Scientist: The starting design is an 80-residue minibinder: DKDYEIELVYPNGKDSGKVYEKVELFITEDGKLIVVATNKESGNQVKVQFKTYRKAEKFHEKAMEKPAKLTLKTVLELLK

Its target is a GNAT-family acetyltransferase from Alphaproteobacteria: MIIRLLTPEDAALFRRLRLEALRAHPEAFGASHEDEAAQPEAWWAERLRGSAVFAGWRAEGAEPAGLMALALPTAAKTRHKALLWSVYLRPESRGTGLAAALLRAVIAHAEGRVEEIRLSVVAGNDRARRLYESLGFRAWATEPRALKIGDRYYDETLMRLPLTGG

Co-folded model of the target and the binder:
Amino acid sequence: MIIRLLTPEDAALFRRLRLEALRAHPEAFGASHEDEAAQPEAWWAERLRGSAVFAGWRAEGAEPAGLMALALPTAAKTRHKALLWSVYLRPESRGTGLAAALLRAVIAHAEGRVEEIRLSVVAGNDRARRLYESLGFRAWATEPRALKIGDRYYDETLMRLPLTGG
Amino acid sequence: DKDYEIELVYPNGKDSGKVYEKVELFITEDGKLIVVATNKESGNQVKVQFKTYRKAEKFHEKAMEKPAKLTLKTVLELLK
Repeated sequence: MIIRLLTPEDAALFRRLRLEALRAHPEAFGASHEDEAAQPEAWWAERLRGSAVFAGWRAEGAEPAGLMALALPTAAKTRHKALLWSVYLRPESRGTGLAAALLRAVIAHAEGRVEEIRLSVVAGNDRARRLYESLGFRAWATEPRALKIGDRYYDETLMRLPLTGG
Repeated sequence: DKDYEIELVYPNGKDSGKVYEKVELFITEDGKLIVVATNKESGNQVKVQFKTYRKAEKFHEKAMEKPAKLTLKTVLELLK
């Protein structure tokens, strides 16, 4: 099992896994597959410059199997908080410890940079919630009707992890 | 004690003197933090293992900003 911090050279890899995630789980993400699929490679490379994106592999030489990203804010009044986003594991890699390894890498990147990490997770996604709680995230609110897909609404649980601040 | 360990990997037994073109930060299954600079044509590599993520990340950024020969001398300069 290997975790790697992606760079702009990884734009094609990031695009591939991100679009796979958006297609497989539209209710897990605010962004749409259609909108992001239309973006050129340069847009993807710029996203990699603007966020710390980690990819994970089950073994050396295997296909990439998961993503987790940390968005680092630039606005002065919100710069103390980072957002966990683009959380996705391919089905065959679930239950292998890869998700926890990716999340630990994100947390390590956030230490000394921000005071806390925040995330949103669809209410009822107990597996994801348990993962986050196992690494110290705690729920602090529910956002009702956070997403609308077709005629369906999805509530989101808002979670946060305070950091030691180093 | 040092915050890093350095390994030079020359598949053909020699330093080519060439510039490293790809720099990657890895976290292994047992939690080791390794930055690998590779010359794609020769396959020569410099691998640096760090004790802390922050130092691995700083070295990774420095190496990406100024691609140069990643010899022992150059690596030691980047670690300052």

How do they sit together?

Colleague: Every structure and outcome here is computed, not measured. The binder's second strand pairs with the target's N-terminal strand, with backbone hydrogen bonds from binder Leu25, Ile27 and loop residue Glu29 to target Leu5, Ile3 and Met1, respectively. The binder's first helix lies alongside, setting Tyr53 against target Ala108 and His109.

Scientist: What does changing binder Val23 to Ala do?

Colleague: This strand valine only grazes target Thr7. The candidate is less likely to bind, by the model, and has no reliable pose. So faint a contact hardly explains that; valine may support the strand itself.

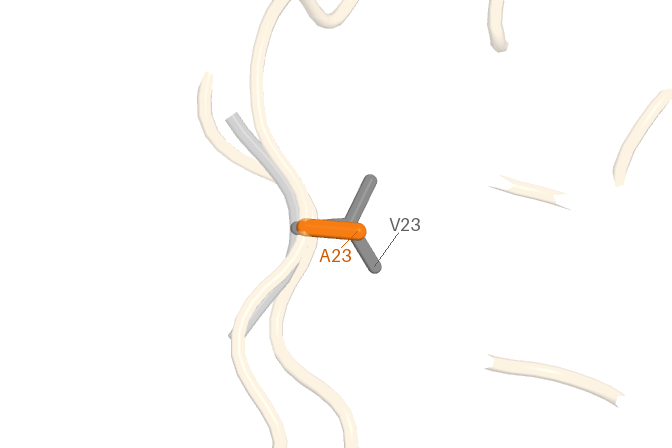
Val23 to Ala, with the old side chain gray and the new orange; target residues, blue in close-ups, are too distant to appear. The close-ups each come from a single predicted structure, whose polar contacts are dashed; the description keeps to bonds found in a majority of the models.

Scientist: And Glu61 to Asp, in the helix?

Colleague: Glu61 just brushes target Arg113. The model makes binding far less likely and cannot place the binder confidently. The contacts leave this unexplained, though aspartate generally suits helices less well.

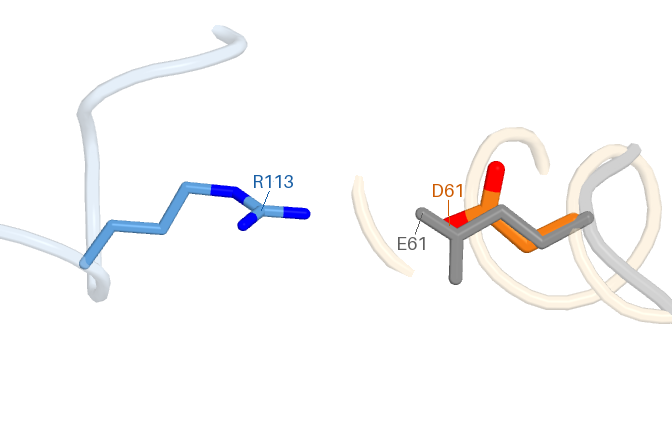
Glu61 to Asp, with target Arg113.

Scientist: What about Phe26 to Thr?

Colleague: The ring extends from the strand onto target Ile2 and Arg4. Predicted binding becomes far less likely, with no settled pose. Threonine is probably too small to cover that surface.

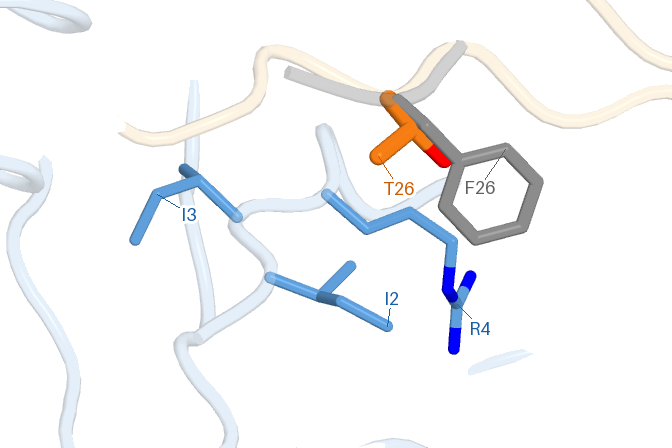
Phe26 to Thr, overlaid on the parent's pose, with target Ile2, Ile3 and Arg4.

Scientist: Next door, Ile27 to Met?

Colleague: Ile27 nestles against target Ile3 and Ala105. By the model, this candidate is much less likely to bind, and its placement is uncertain. Methionine is also hydrophobic, so isoleucine's branched, strand-favoring shape may be what matters.

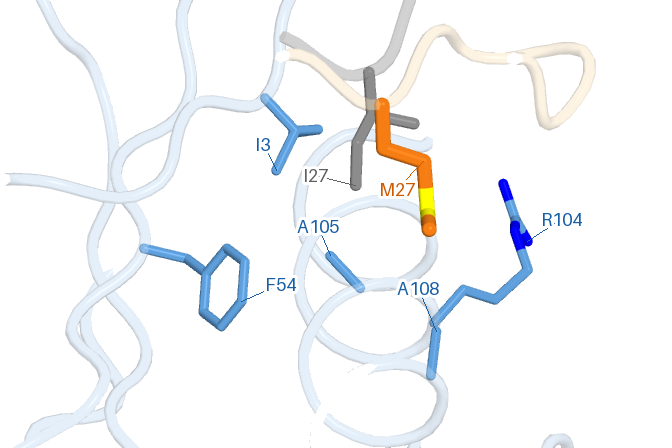
Ile27 to Met, with target Ile3, Phe54, Arg104, Ala105 and Ala108.

Scientist: How does Glu24 to Lys fare?

Colleague: This strand glutamate lies against target Arg4 and forms a salt bridge with it. Binding is far less likely in the model, which finds no convincing arrangement. Lysine presumably turns attraction into repulsion.

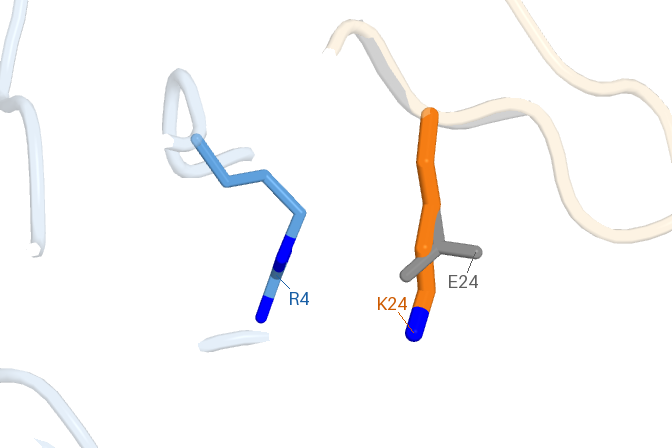
Glu24 to Lys, overlaid on the parent's pose, with target Arg4.

Scientist: And Met64 to Tyr?

Colleague: Met64, on the helix, rests on target Thr7. The candidate is more likely to bind, by the model, and becomes the parent sequence for further changes. Tyrosine keeps that contact, reaches target Pro8 and Glu9, and hydrogen-bonds to Glu9. A broad ring with a polar tip seems to suit this loop.

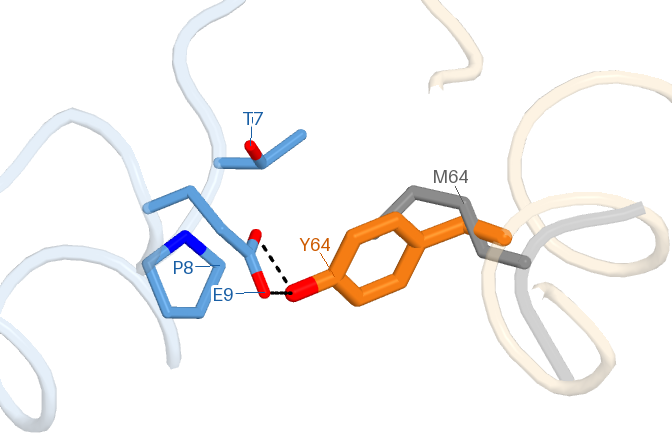
Met64 to Tyr, with target Thr7, Pro8 and Glu9.

Scientist: What happens with Glu57 to Tyr?

Colleague: In the parent sequence, this helix residue touches target His109 and forms a salt bridge with Arg113. The model finds binding more likely, so the change is kept. Tyrosine lies against target Leu5, His109 and Arg113, and the wider packing apparently outweighs the lost charge pair.

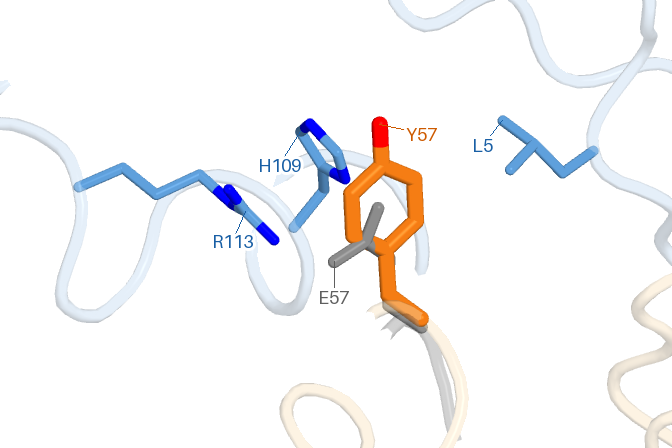
Glu57 to Tyr, with target Leu5, His109 and Arg113.

Scientist: Back on the strand, Leu25 to Trp?

Colleague: Leu25 meets target Leu5 through both backbone and side chain. The candidate is predicted to be far less likely to bind than the parent sequence. No clear pose emerges; tryptophan's bulk may pry the paired strands apart.

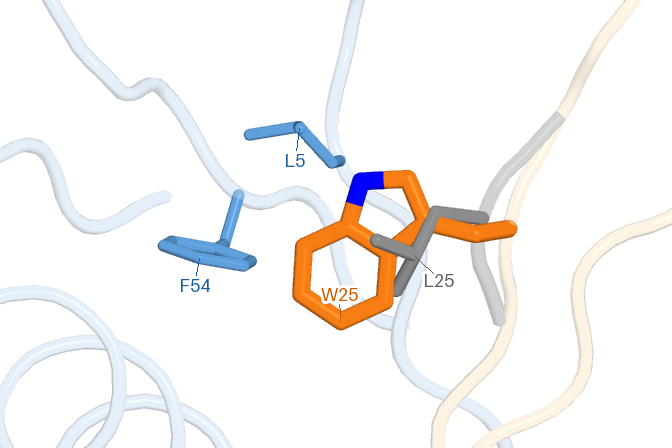
Leu25 to Trp, overlaid on the parent's pose, with target Leu5 and Phe54.

Scientist: And Leu25 to Tyr?

Colleague: That replaces the same leucine against target Leu5. Again the model makes binding much less likely and leaves the pose unresolved. Even this smaller ring may fit poorly.

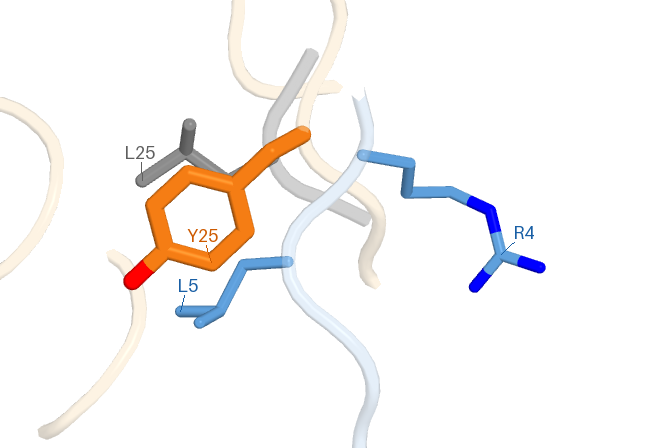
Leu25 to Tyr, overlaid on the parent's pose, with target Arg4 and Leu5.

Scientist: What of Phe26 to Glu?

Colleague: The parent sequence still has phenylalanine over target Ile2 and Arg4. With glutamate, modelled binding is far less likely, and no dependable pose appears. Taken with threonine, this suggests the site needs nonpolar coverage, which a charge complementary to Arg4 cannot replace.

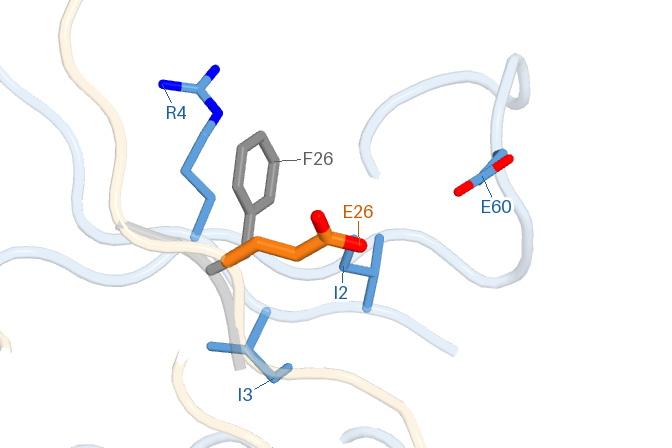
Phe26 to Glu, overlaid on the parent's pose, with target Ile2, Ile3, Arg4 and Glu60.

Scientist: How about Leu25 to Gln?

Colleague: The leucine's contact is again target Leu5. This candidate is far less likely to bind, by the model, and lacks a trustworthy placement. Glutamine is near leucine's size but polar, so the position appears to need both modest bulk and hydrophobicity.

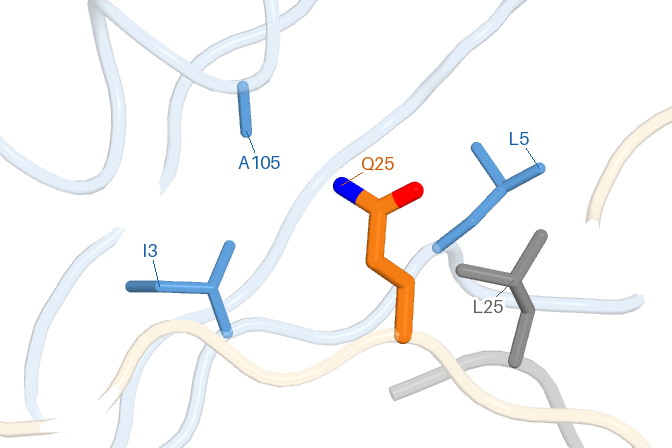
Leu25 to Gln, with target Ile3, Leu5 and Ala105.

Scientist: And Glu24 to Asp?

Colleague: Glu24 pairs with target Arg4. The predicted likelihood of binding drops sharply, and the pose becomes uncertain. Aspartate keeps the charge but is shorter, so reach probably matters too.

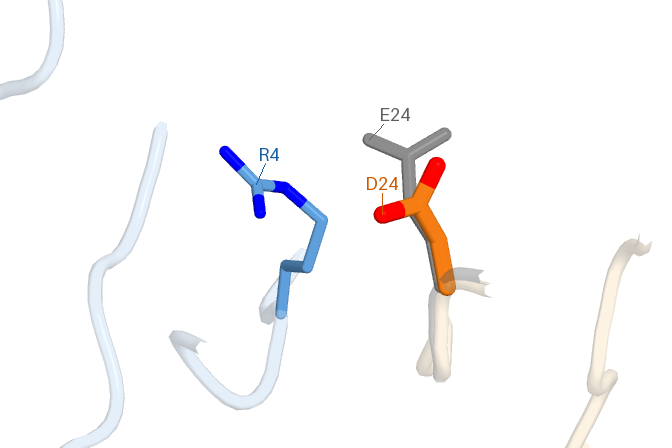
Glu24 to Asp, overlaid on the parent's pose, with target Arg4.

Scientist: What does Val23 to Asn give?

Colleague: Valine skims target Thr7. The model rates the candidate less likely to bind. Asparagine skims it too, but binder Tyr64 loses its packing against target Pro8. As with alanine, the cost may be indirect, through the binder's own structure.

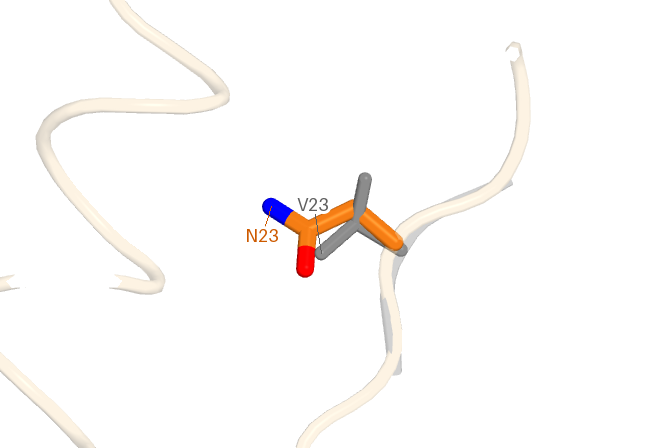
Val23 to Asn, with no target residue near enough to draw.

Scientist: And Pro67 to Arg?

Colleague: This loop proline has no consistent contact with the target. Binding becomes more likely, by the model, and the change joins the parent sequence. Arginine forms a salt bridge with target Glu9, which plausibly accounts for the gain.

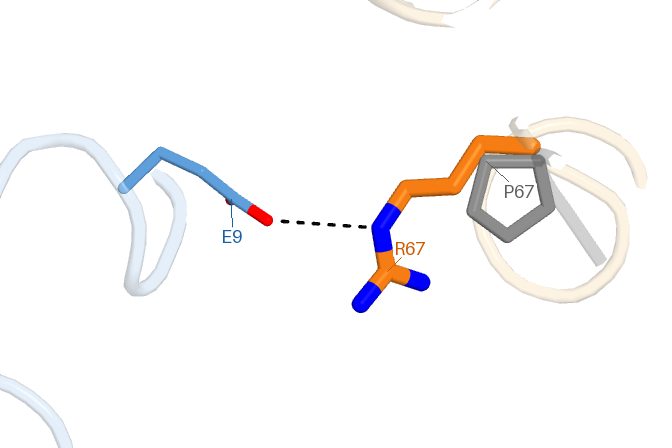
Pro67 to Arg, with target Glu9.

Scientist: What about Tyr57 to Asp?

Colleague: Tyr57 spans target Leu5, His109 and Arg113. The model judges this candidate much less likely to bind and gives it no firm position. Aspartate probably offers neither tyrosine's packing nor the earlier glutamate's reach, and tyrosine stays.

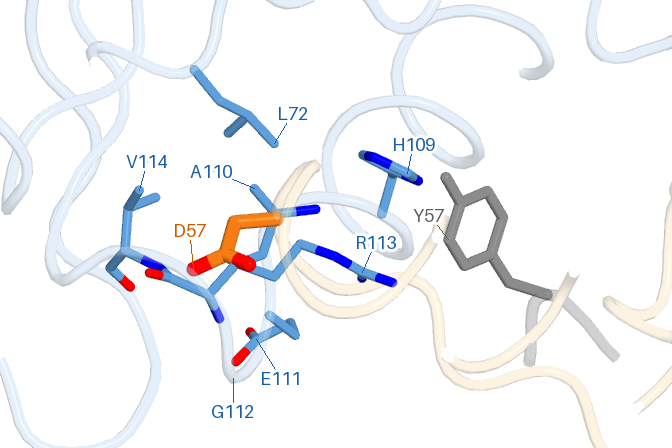
Tyr57 to Asp, overlaid on the parent's pose, with target residues including His109 and Arg113.

Scientist: And Arg54 to Glu?

Colleague: This helix arginine starts out near the like-charged target Arg113, but has no stable contact in the parent sequence. The candidate is more likely to bind, by the model, and the change is kept. Glutamate forms a salt bridge with Arg113, apparently replacing repulsion with attraction.

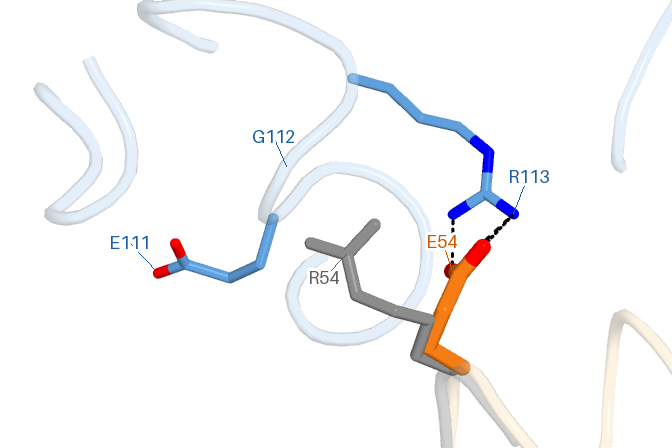
Arg54 to Glu, with target Glu111, Gly112 and Arg113.

Scientist: Which candidate ranks best overall?

Colleague: The one combining Met64 to Tyr, Glu57 to Tyr, Pro67 to Arg and Arg54 to Glu: DKDYEIELVYPNGKDSGKVYEKVELFITEDGKLIVVATNKESGNQVKVQFKTYEKAYKFHEKAYEKRAKLTLKTVLELLK

By the model, it is far more likely to bind than the starting design, and its interface is confidently predicted. Binder Tyr64 still covers target Thr7 and Pro8, but no longer hydrogen-bonds to Glu9, which pairs with binder Arg67.

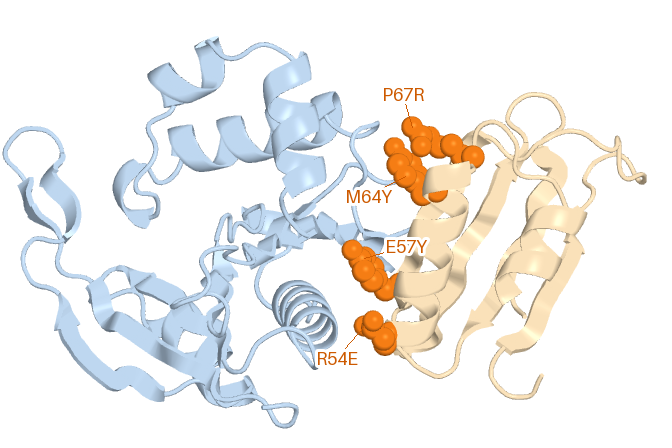
The final complex, with the target pale blue, the binder pale orange and side chains that differ from the start as orange spheres.

Scientist: So what does this target want from a binder?

Colleague: The predictions favor a strand paired with the target's N-terminal strand. On the binder, that means a long acidic side chain at 24 for target Arg4, leucine at 25, an aromatic ring at 26 and branched isoleucine at 27, with valine preferred at 23. On the helix, they favor tyrosines at 53 and 57 around target His109, another at 64 against the target's Thr7 loop, and keeping Glu61. Binder Glu54 and Arg67 supply opposite charges for target Arg113 and Glu9.

They disfavor bulky rings or a polar side chain at 25, small or charged replacements at 26, aspartate at 57, and positive charges facing the target's arginines. Even conservative swaps, such as glutamate to aspartate at 24 or 61 and isoleucine to methionine at 27, carry a large predicted cost.